User: What is the target, and where does the binder sit on it? The binder is a 126-residue nanobody.

Target sequence: MQIDIQARDFTLTEGLRAHVERRLRFALTRYRDCVRRITVRLADVNGPRRGADKRCLLQLRLNGLPDIIVEDIEADLYVAVDRAVSRARRTVERYQQRRRNPLNHPFQQGSDDWV

Starting nanobody: QVQLVESGGGLVQAGGSLRLSCAASGLTSSIFATAWFRRAPGKEREFVAAIIRLNGNTYYADSVKGRFTISRDHAKNTVSLQMNSLRPEDTAVYYCAAVRSGSEFIIDRPSDYDYWGQGTRVTVSA

The two are predicted to dock like this:
Amino acid sequence: MQIDIQARDFTLTEGLRAHVERRLRFALTRYRDCVRRITVRLADVNGPRRGADKRCLLQLRLNGLPDIIVEDIEADLYVAVDRAVSRARRTVERYQQRRRNPLNHPFQQGSDDWV
Amino acid sequence: QVQLVESGGGLVQAGGSLRLSCAASGLTSSIFATAWFRRAPGKEREFVAAIIRLNGNTYYADSVKGRFTISRDHAKNTVSLQMNSLRPEDTAVYYCAAVRSGSEFIIDRPSDYDYWGQGTRVTVSA
């Protein structure tokens, strides 16, 4: 499971890099069989007014499966990272449950809640 | 709340080009990503292309890579799909879709998209 971390418009400190890598490995190493690469893009953005201007964008590349994309925007960059990682883990978990479930049929397409 | 309206569909000969537009209105600052999907008669919706608003990253289905280009016009709140070297198998209704900011989604999964346009028909004659 390879992790690439990029920062725009601020310095990527070693402490921040270590935090991001540690959080991702803690959350996702159990899914390393399907998550090959994680790209993390950190930015100071013009978000919602009043201070929510730190973005964490995660792109998860999966083995033979479509990418998972997560965006989290907060006032605190560490909070944005932590929440984005949690969302990514839940999305991968959901994806893995569907792969292990033999139900690969139309109600999984989001329009039919009854089976 | 976001509304999406597609335009630019039509009839074109194979090898020709079309440019589709997706105009967004409402809370357009809340859009995280915009994508094009298409549905041929008797088939399920198929992912075509996507663009992430803030960094401009683009994604393409293998079947259209190198022929189609997705782009965004910030000032007009529009996303365009330039379709070159069109083939009869590109015949479909093309839908614009968008994802809300602060979301997670699988790039080619229609059920992960929050807003949908009504579609524009593209017909490519042999």

Expert: The target is RaiA, a ribosome-associated translation inhibitor from Pseudomonadota. The site spans strand residues, including Arg55, Leu57, Gln59 and Ile68 to Glu71, the loop residues Pro66 and Asp67, and a helical face bearing Arg87, Thr91, Arg94 and Tyr95. The nanobody's CDR3 loop pairs backbone to backbone with target Asp67, Ile69 and Glu71, while CDR1 and CDR2 rest against the strands. Numbering is sequential along each chain and follows no antibody scheme. All structures and binding effects here are computed rather than measured.

User: The first trial is S103D. Binder Ser103 pairs its backbone with that of target Glu71. Would the mutation strengthen the grip?

Expert: No, it is predicted to weaken the grip greatly, and no reliable bound structure emerges. Aspartate may be too large or too charged for this spot.

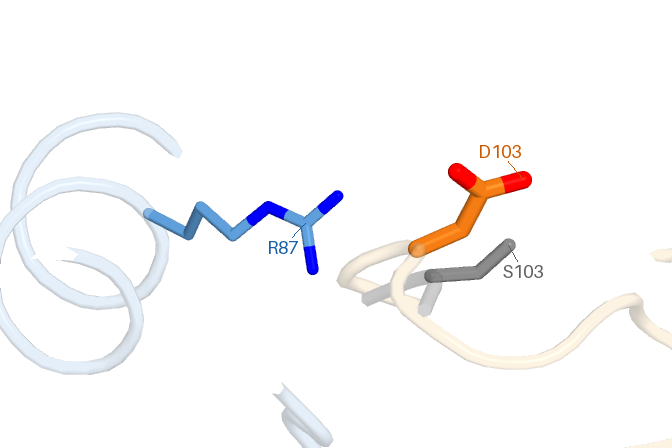
S103D laid onto the parent's pose near target Arg87, with the old side chain gray, the new one orange and target residues blue. In every panel, a dashed line is a polar contact in that particular model; a bond that most other predictions lack is treated as absent in the text.

User: Binder Phe105 packs against target Ile69 and hydrogen-bonds to its backbone. Is F105R worth synthesizing for tighter binding?

Expert: No, it is expected to bind far worse. Its placement is uncertain, but a flexible, charged arginine is probably a poor substitute for an aromatic ring covering a hydrophobic side chain.

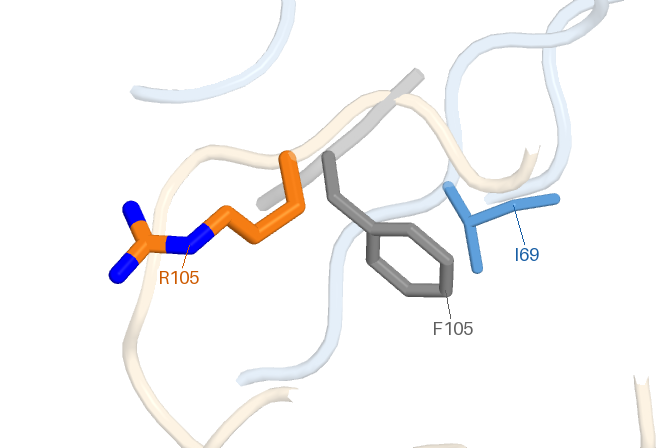
F105R laid onto the parent's pose, with target Ile69.

User: Binder Ile107 makes a backbone hydrogen bond with target Asp67. What happens to binding if we go with I107R?

Expert: Predicted binding gets much weaker, with no dependable pose. Arginine might seem a natural partner for aspartate, but the existing bond joins backbones, and isoleucine's shape may help keep them aligned.

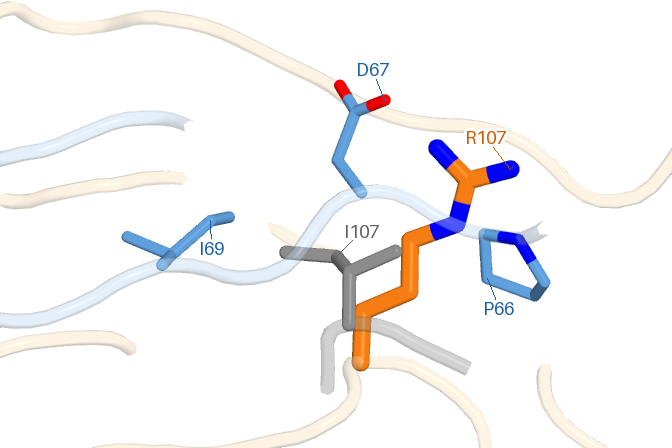
I107R with target Pro66, Asp67 and Ile69.

User: The backbone of binder Gly102 hydrogen-bonds to target Glu71 and Arg87. What consequence does G102D have?

Expert: Modelled binding becomes far weaker, and the nanobody cannot be placed with confidence. Glycine fits spaces and backbone angles that other residues cannot, and either property could matter here.

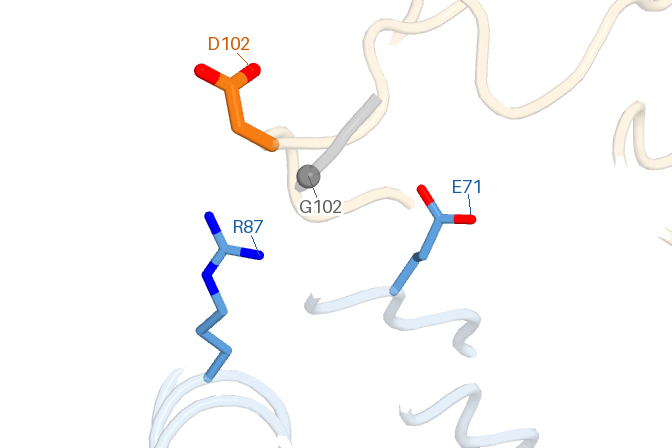
G102D laid onto the parent's pose, with target Glu71 and Arg87.

User: Binder Glu104 lies against target Val70 and Arg87, forming a salt bridge with the latter. Hypothetically, would E104I make binding worse or better?

Expert: Far worse, by the prediction. No trustworthy contacts emerge, but isoleucine cannot form the salt bridge, which is a plausible cause.

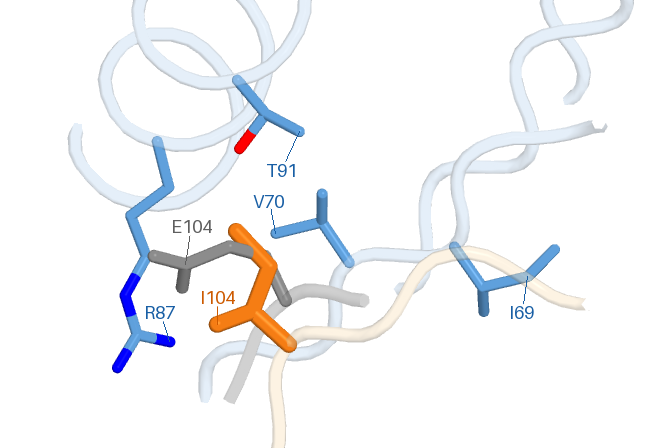
E104I with target Ile69, Val70, Arg87 and Thr91.

User: Binder Arg109 sits close to target Arg98. Would R109V bind any differently from the parent sequence, the best design so far?

Expert: Yes, it is predicted to bind more strongly. Valine only grazes target Arg98, so the gain probably comes from removing repulsion between two positive charges. R109V is carried into the parent sequence.

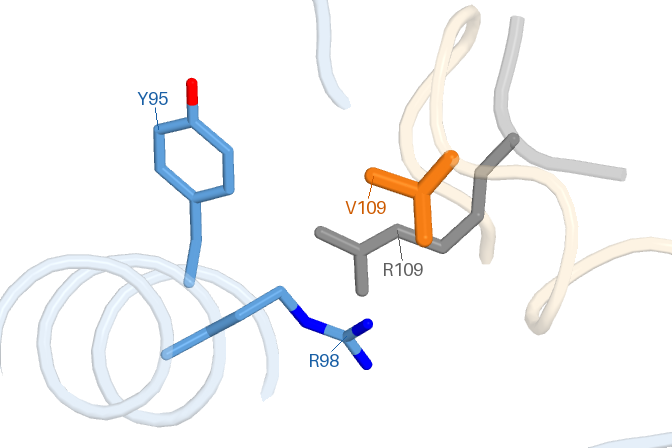
R109V with target Tyr95 and Arg98.

User: In that background, binder Ser103 still pairs with the backbone of target Glu71. Would S103H strengthen the grip?

Expert: No, the computed grip is much weaker, and the pose is unresolved. Histidine shares aspartate's outcome without its negative charge, which suggests that size matters.

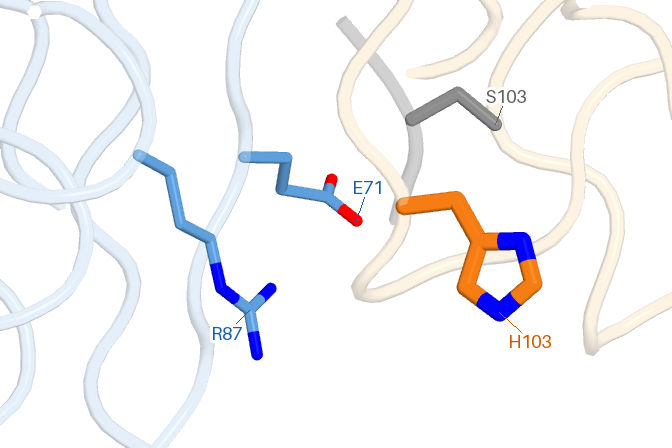
S103H with target Glu71 and Arg87.

User: Binder Val109 has only marginal contact with target Arg98. Is V109A worth synthesizing if my goal is tighter binding?

Expert: Probably not; predicted binding looks unchanged. Alanine makes no consistent target contact, supporting the idea that losing arginine matters more than gaining valine. The parent sequence keeps Val109.

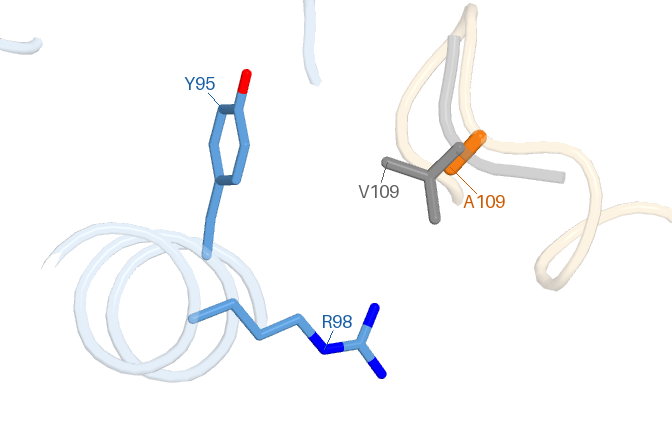
V109A with target Tyr95 and Arg98.

User: What happens if we go with G102K, at the binder glycine whose backbone bonds to target Glu71 and Arg87?

Expert: Binding is predicted to get far weaker, with no settled pose. Since both a positive and a negative replacement fare badly, the likely problem is having a side chain here at all.

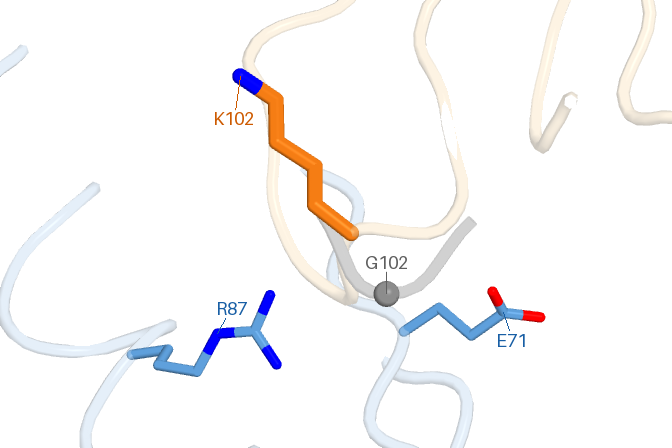
G102K laid onto the parent's pose, with target Glu71 and Arg87.

User: Binder Ile107 now packs against target Asp67 and Ile69, besides its backbone bond to Asp67. What consequence does I107L have?

Expert: Computed binding becomes much weaker. Leucine keeps the backbone bond but loses the packing. The two residues are isomers, so shape appears decisive: isoleucine branches next to the backbone, which suits an extended strand and may fit this surface better.

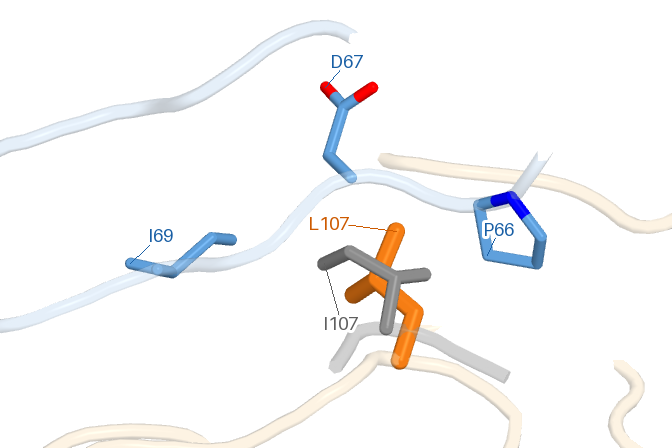
I107L with target Pro66, Asp67 and Ile69.

User: Hypothetically, would S103I, at the binder serine paired with target Glu71, make binding worse or better?

Expert: Much worse in the prediction, with no reliable placement. Isoleucine generally suits strands, yet it fares like aspartate and histidine. All three are larger than serine, so crowding is the simplest inference.

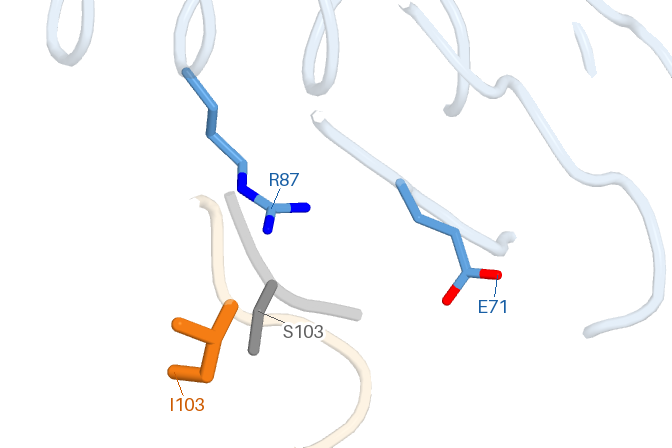
S103I with target Glu71 and Arg87.

User: With Val109 in place, binder Glu104 still touches target Val70 and forms its salt bridge with Arg87. Would E104I bind any differently from this parent sequence?

Expert: Yes, it is expected to bind far more weakly, again without a convincing pose. The change at binder position 109 apparently cannot make up for losing the glutamate.

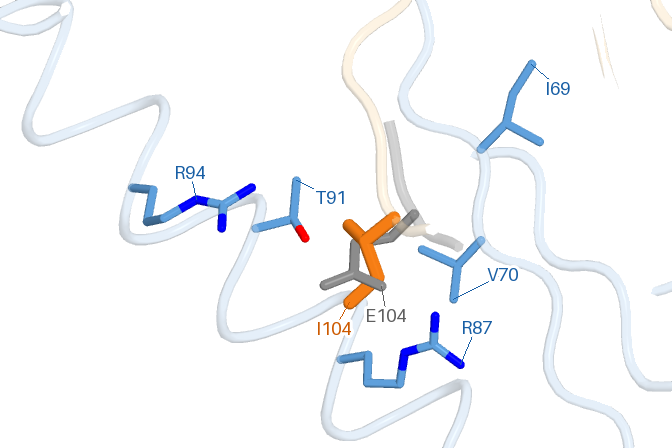
E104I with target Ile69, Val70, Arg87, Thr91 and Arg94.

User: Binder Ile106 nestles against target Ile68, Thr91 and Tyr95. Would I106P strengthen the grip?

Expert: No, the modelled grip weakens sharply, and the bound arrangement is uncertain. Proline lacks a backbone NH and tends to disrupt strands. It would probably also fill the space between the target's strand and helix less well, and this trial cannot separate those effects.

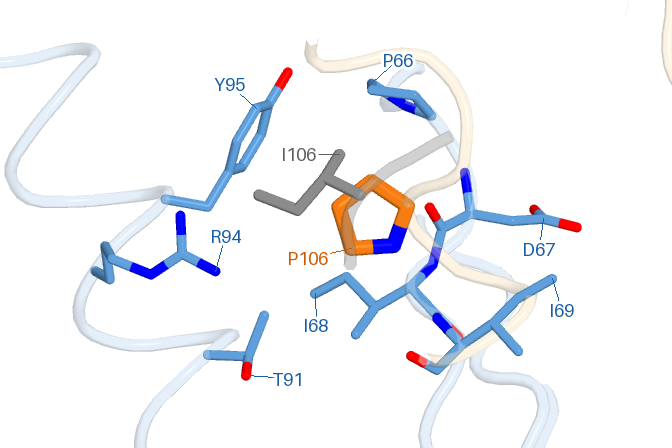
I106P laid onto the parent's pose, with target Pro66 to Ile69, Thr91, Arg94 and Tyr95.

User: In CDR2, binder Leu54 rests on target Arg55. Is L54V worth synthesizing for tighter binding?

Expert: Yes, likely worth it, as predicted binding improves. Valine rests on the same arginine, so the contacts do not explain the gain. L54V joins R109V in the parent sequence.

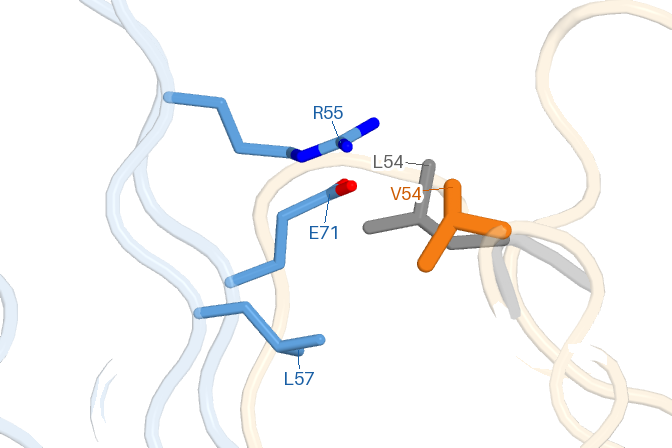
L54V with target Arg55, Leu57 and Glu71.

User: In CDR1, binder Phe32 contacts target Leu57, Ile69 and Glu71. What happens if we go with F32L?

Expert: Predicted binding improves greatly. Leucine keeps only the contact with target Glu71, while binder Val54 now reaches target Leu57. Removing the bulky ring may let the neighboring loops settle better onto the strands. F32L is carried forward too.

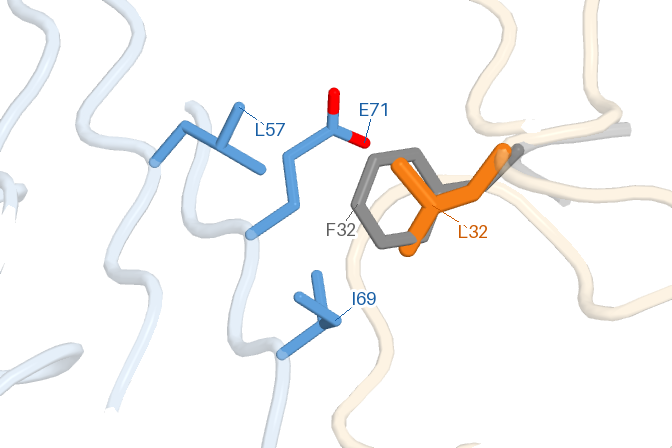
F32L with target Leu57, Ile69 and Glu71.

User: Binder Asn57 hydrogen-bonds to target Gln59. What consequence does N57I have?

Expert: Essentially none; computed binding is about the same. Isoleucine gives up the hydrogen bond and just brushes target Arg41 and Gln59, while binder Ile106 picks up packing against target Ile68. Either the bond contributes little or the changes offset each other. Asn57 stays.

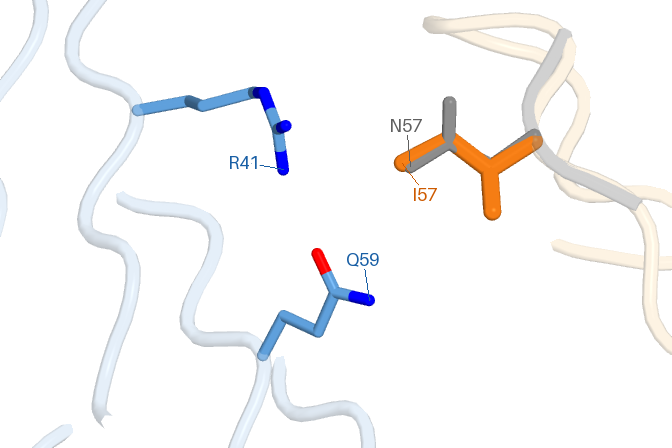
N57I with target Arg41 and Gln59.

User: Binder Tyr59 hydrogen-bonds to target Gln59 and Asp67, and also leans on Asp67. Hypothetically, would Y59F make binding worse or better?

Expert: Neither, according to the prediction. Phenylalanine loses the hydrogen bonds but packs against both residues, and binder Ile52 gains contact with target Ile69. The hydroxyl seems dispensable, perhaps because packing compensates. The parent sequence keeps Tyr59.

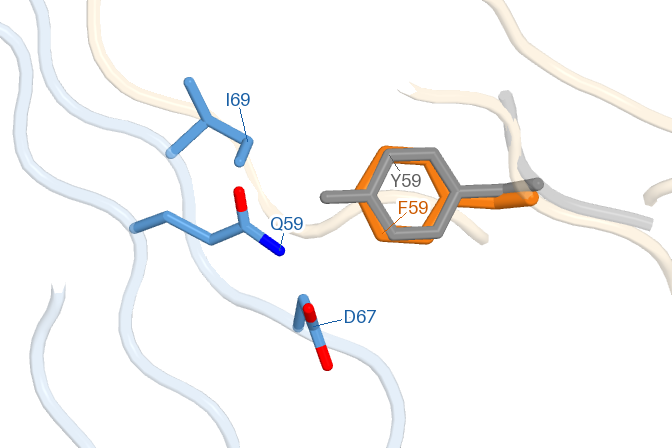
Y59F with target Gln59, Asp67 and Ile69.

User: E104D changes the binder glutamate that touches target Val70 and pairs with Arg87. Would it bind any differently from the parent sequence?

Expert: Yes, it is predicted to bind more weakly. Aspartate retains the packing and salt bridge and adds a hydrogen bond to target Thr91, but binder Ser101 loses its bond to target Glu71. The shorter side chain may tug the loop out of position to reach its partners. Glu104 stays.

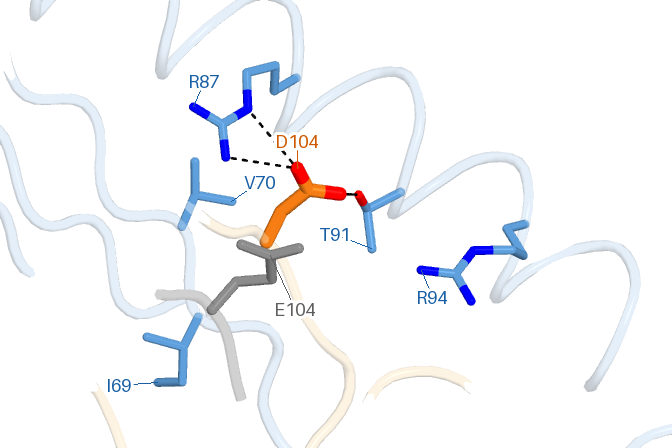
E104D with target Ile69, Val70, Arg87, Thr91 and Arg94.

User: Which design ranks best overall?

Expert: F32L+L54V+R109V, which is predicted to bind far better than the start and has a confidently modelled interface.

Its sequence: QVQLVESGGGLVQAGGSLRLSCAASGLTSSILATAWFRRAPGKEREFVAAIIRVNGNTYYADSVKGRFTISRDHAKNTVSLQMNSLRPEDTAVYYCAAVRSGSEFIIDVPSDYDYWGQGTRVTVSA

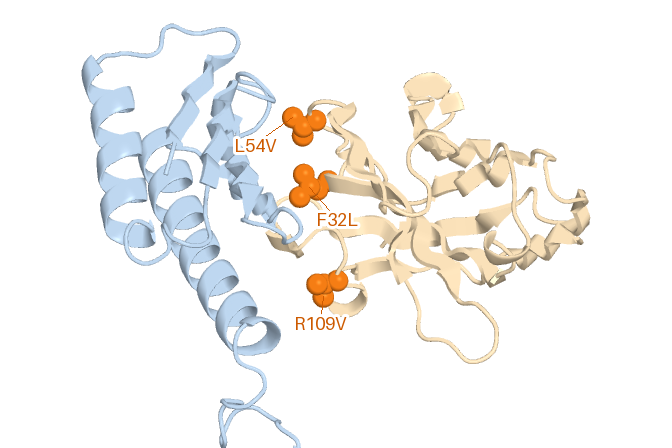
The whole final complex, target pale blue and binder pale orange, with the side chains changed by F32L+L54V+R109V as orange spheres.

User: So what does this target want from a binder?

Expert: The predictions favor a CDR3 that lies like an extra strand along target Asp67 to Glu71, with binder positions 102 to 107 carrying the interface. They favor glycine at 102 and a small serine at 103. At 104, glutamate appears to offer both the charge and the reach for target Arg87. Hydrophobic residues follow: Phe105 over target Ile69, Ile106 against target Thr91 and Tyr95, and Ile107 beside target Asp67 and Ile69.

The predicted gains lie around that core: leucine at binder position 32 and valine at 54, both smaller than the hydrophobic residues they replace, and a small neutral residue at 109. Binder positions 57 and 59 each tolerate a nonpolar replacement, without benefit.

The predictions argue against a side chain at binder position 102, bulk at 103, a shorter or nonpolar residue at 104, arginine at 105 or 107, proline at 106, and positive charge facing target Arg98. Even leucine at 107 is predicted to be very costly, so within this stretch shape seems to matter as much as chemical class.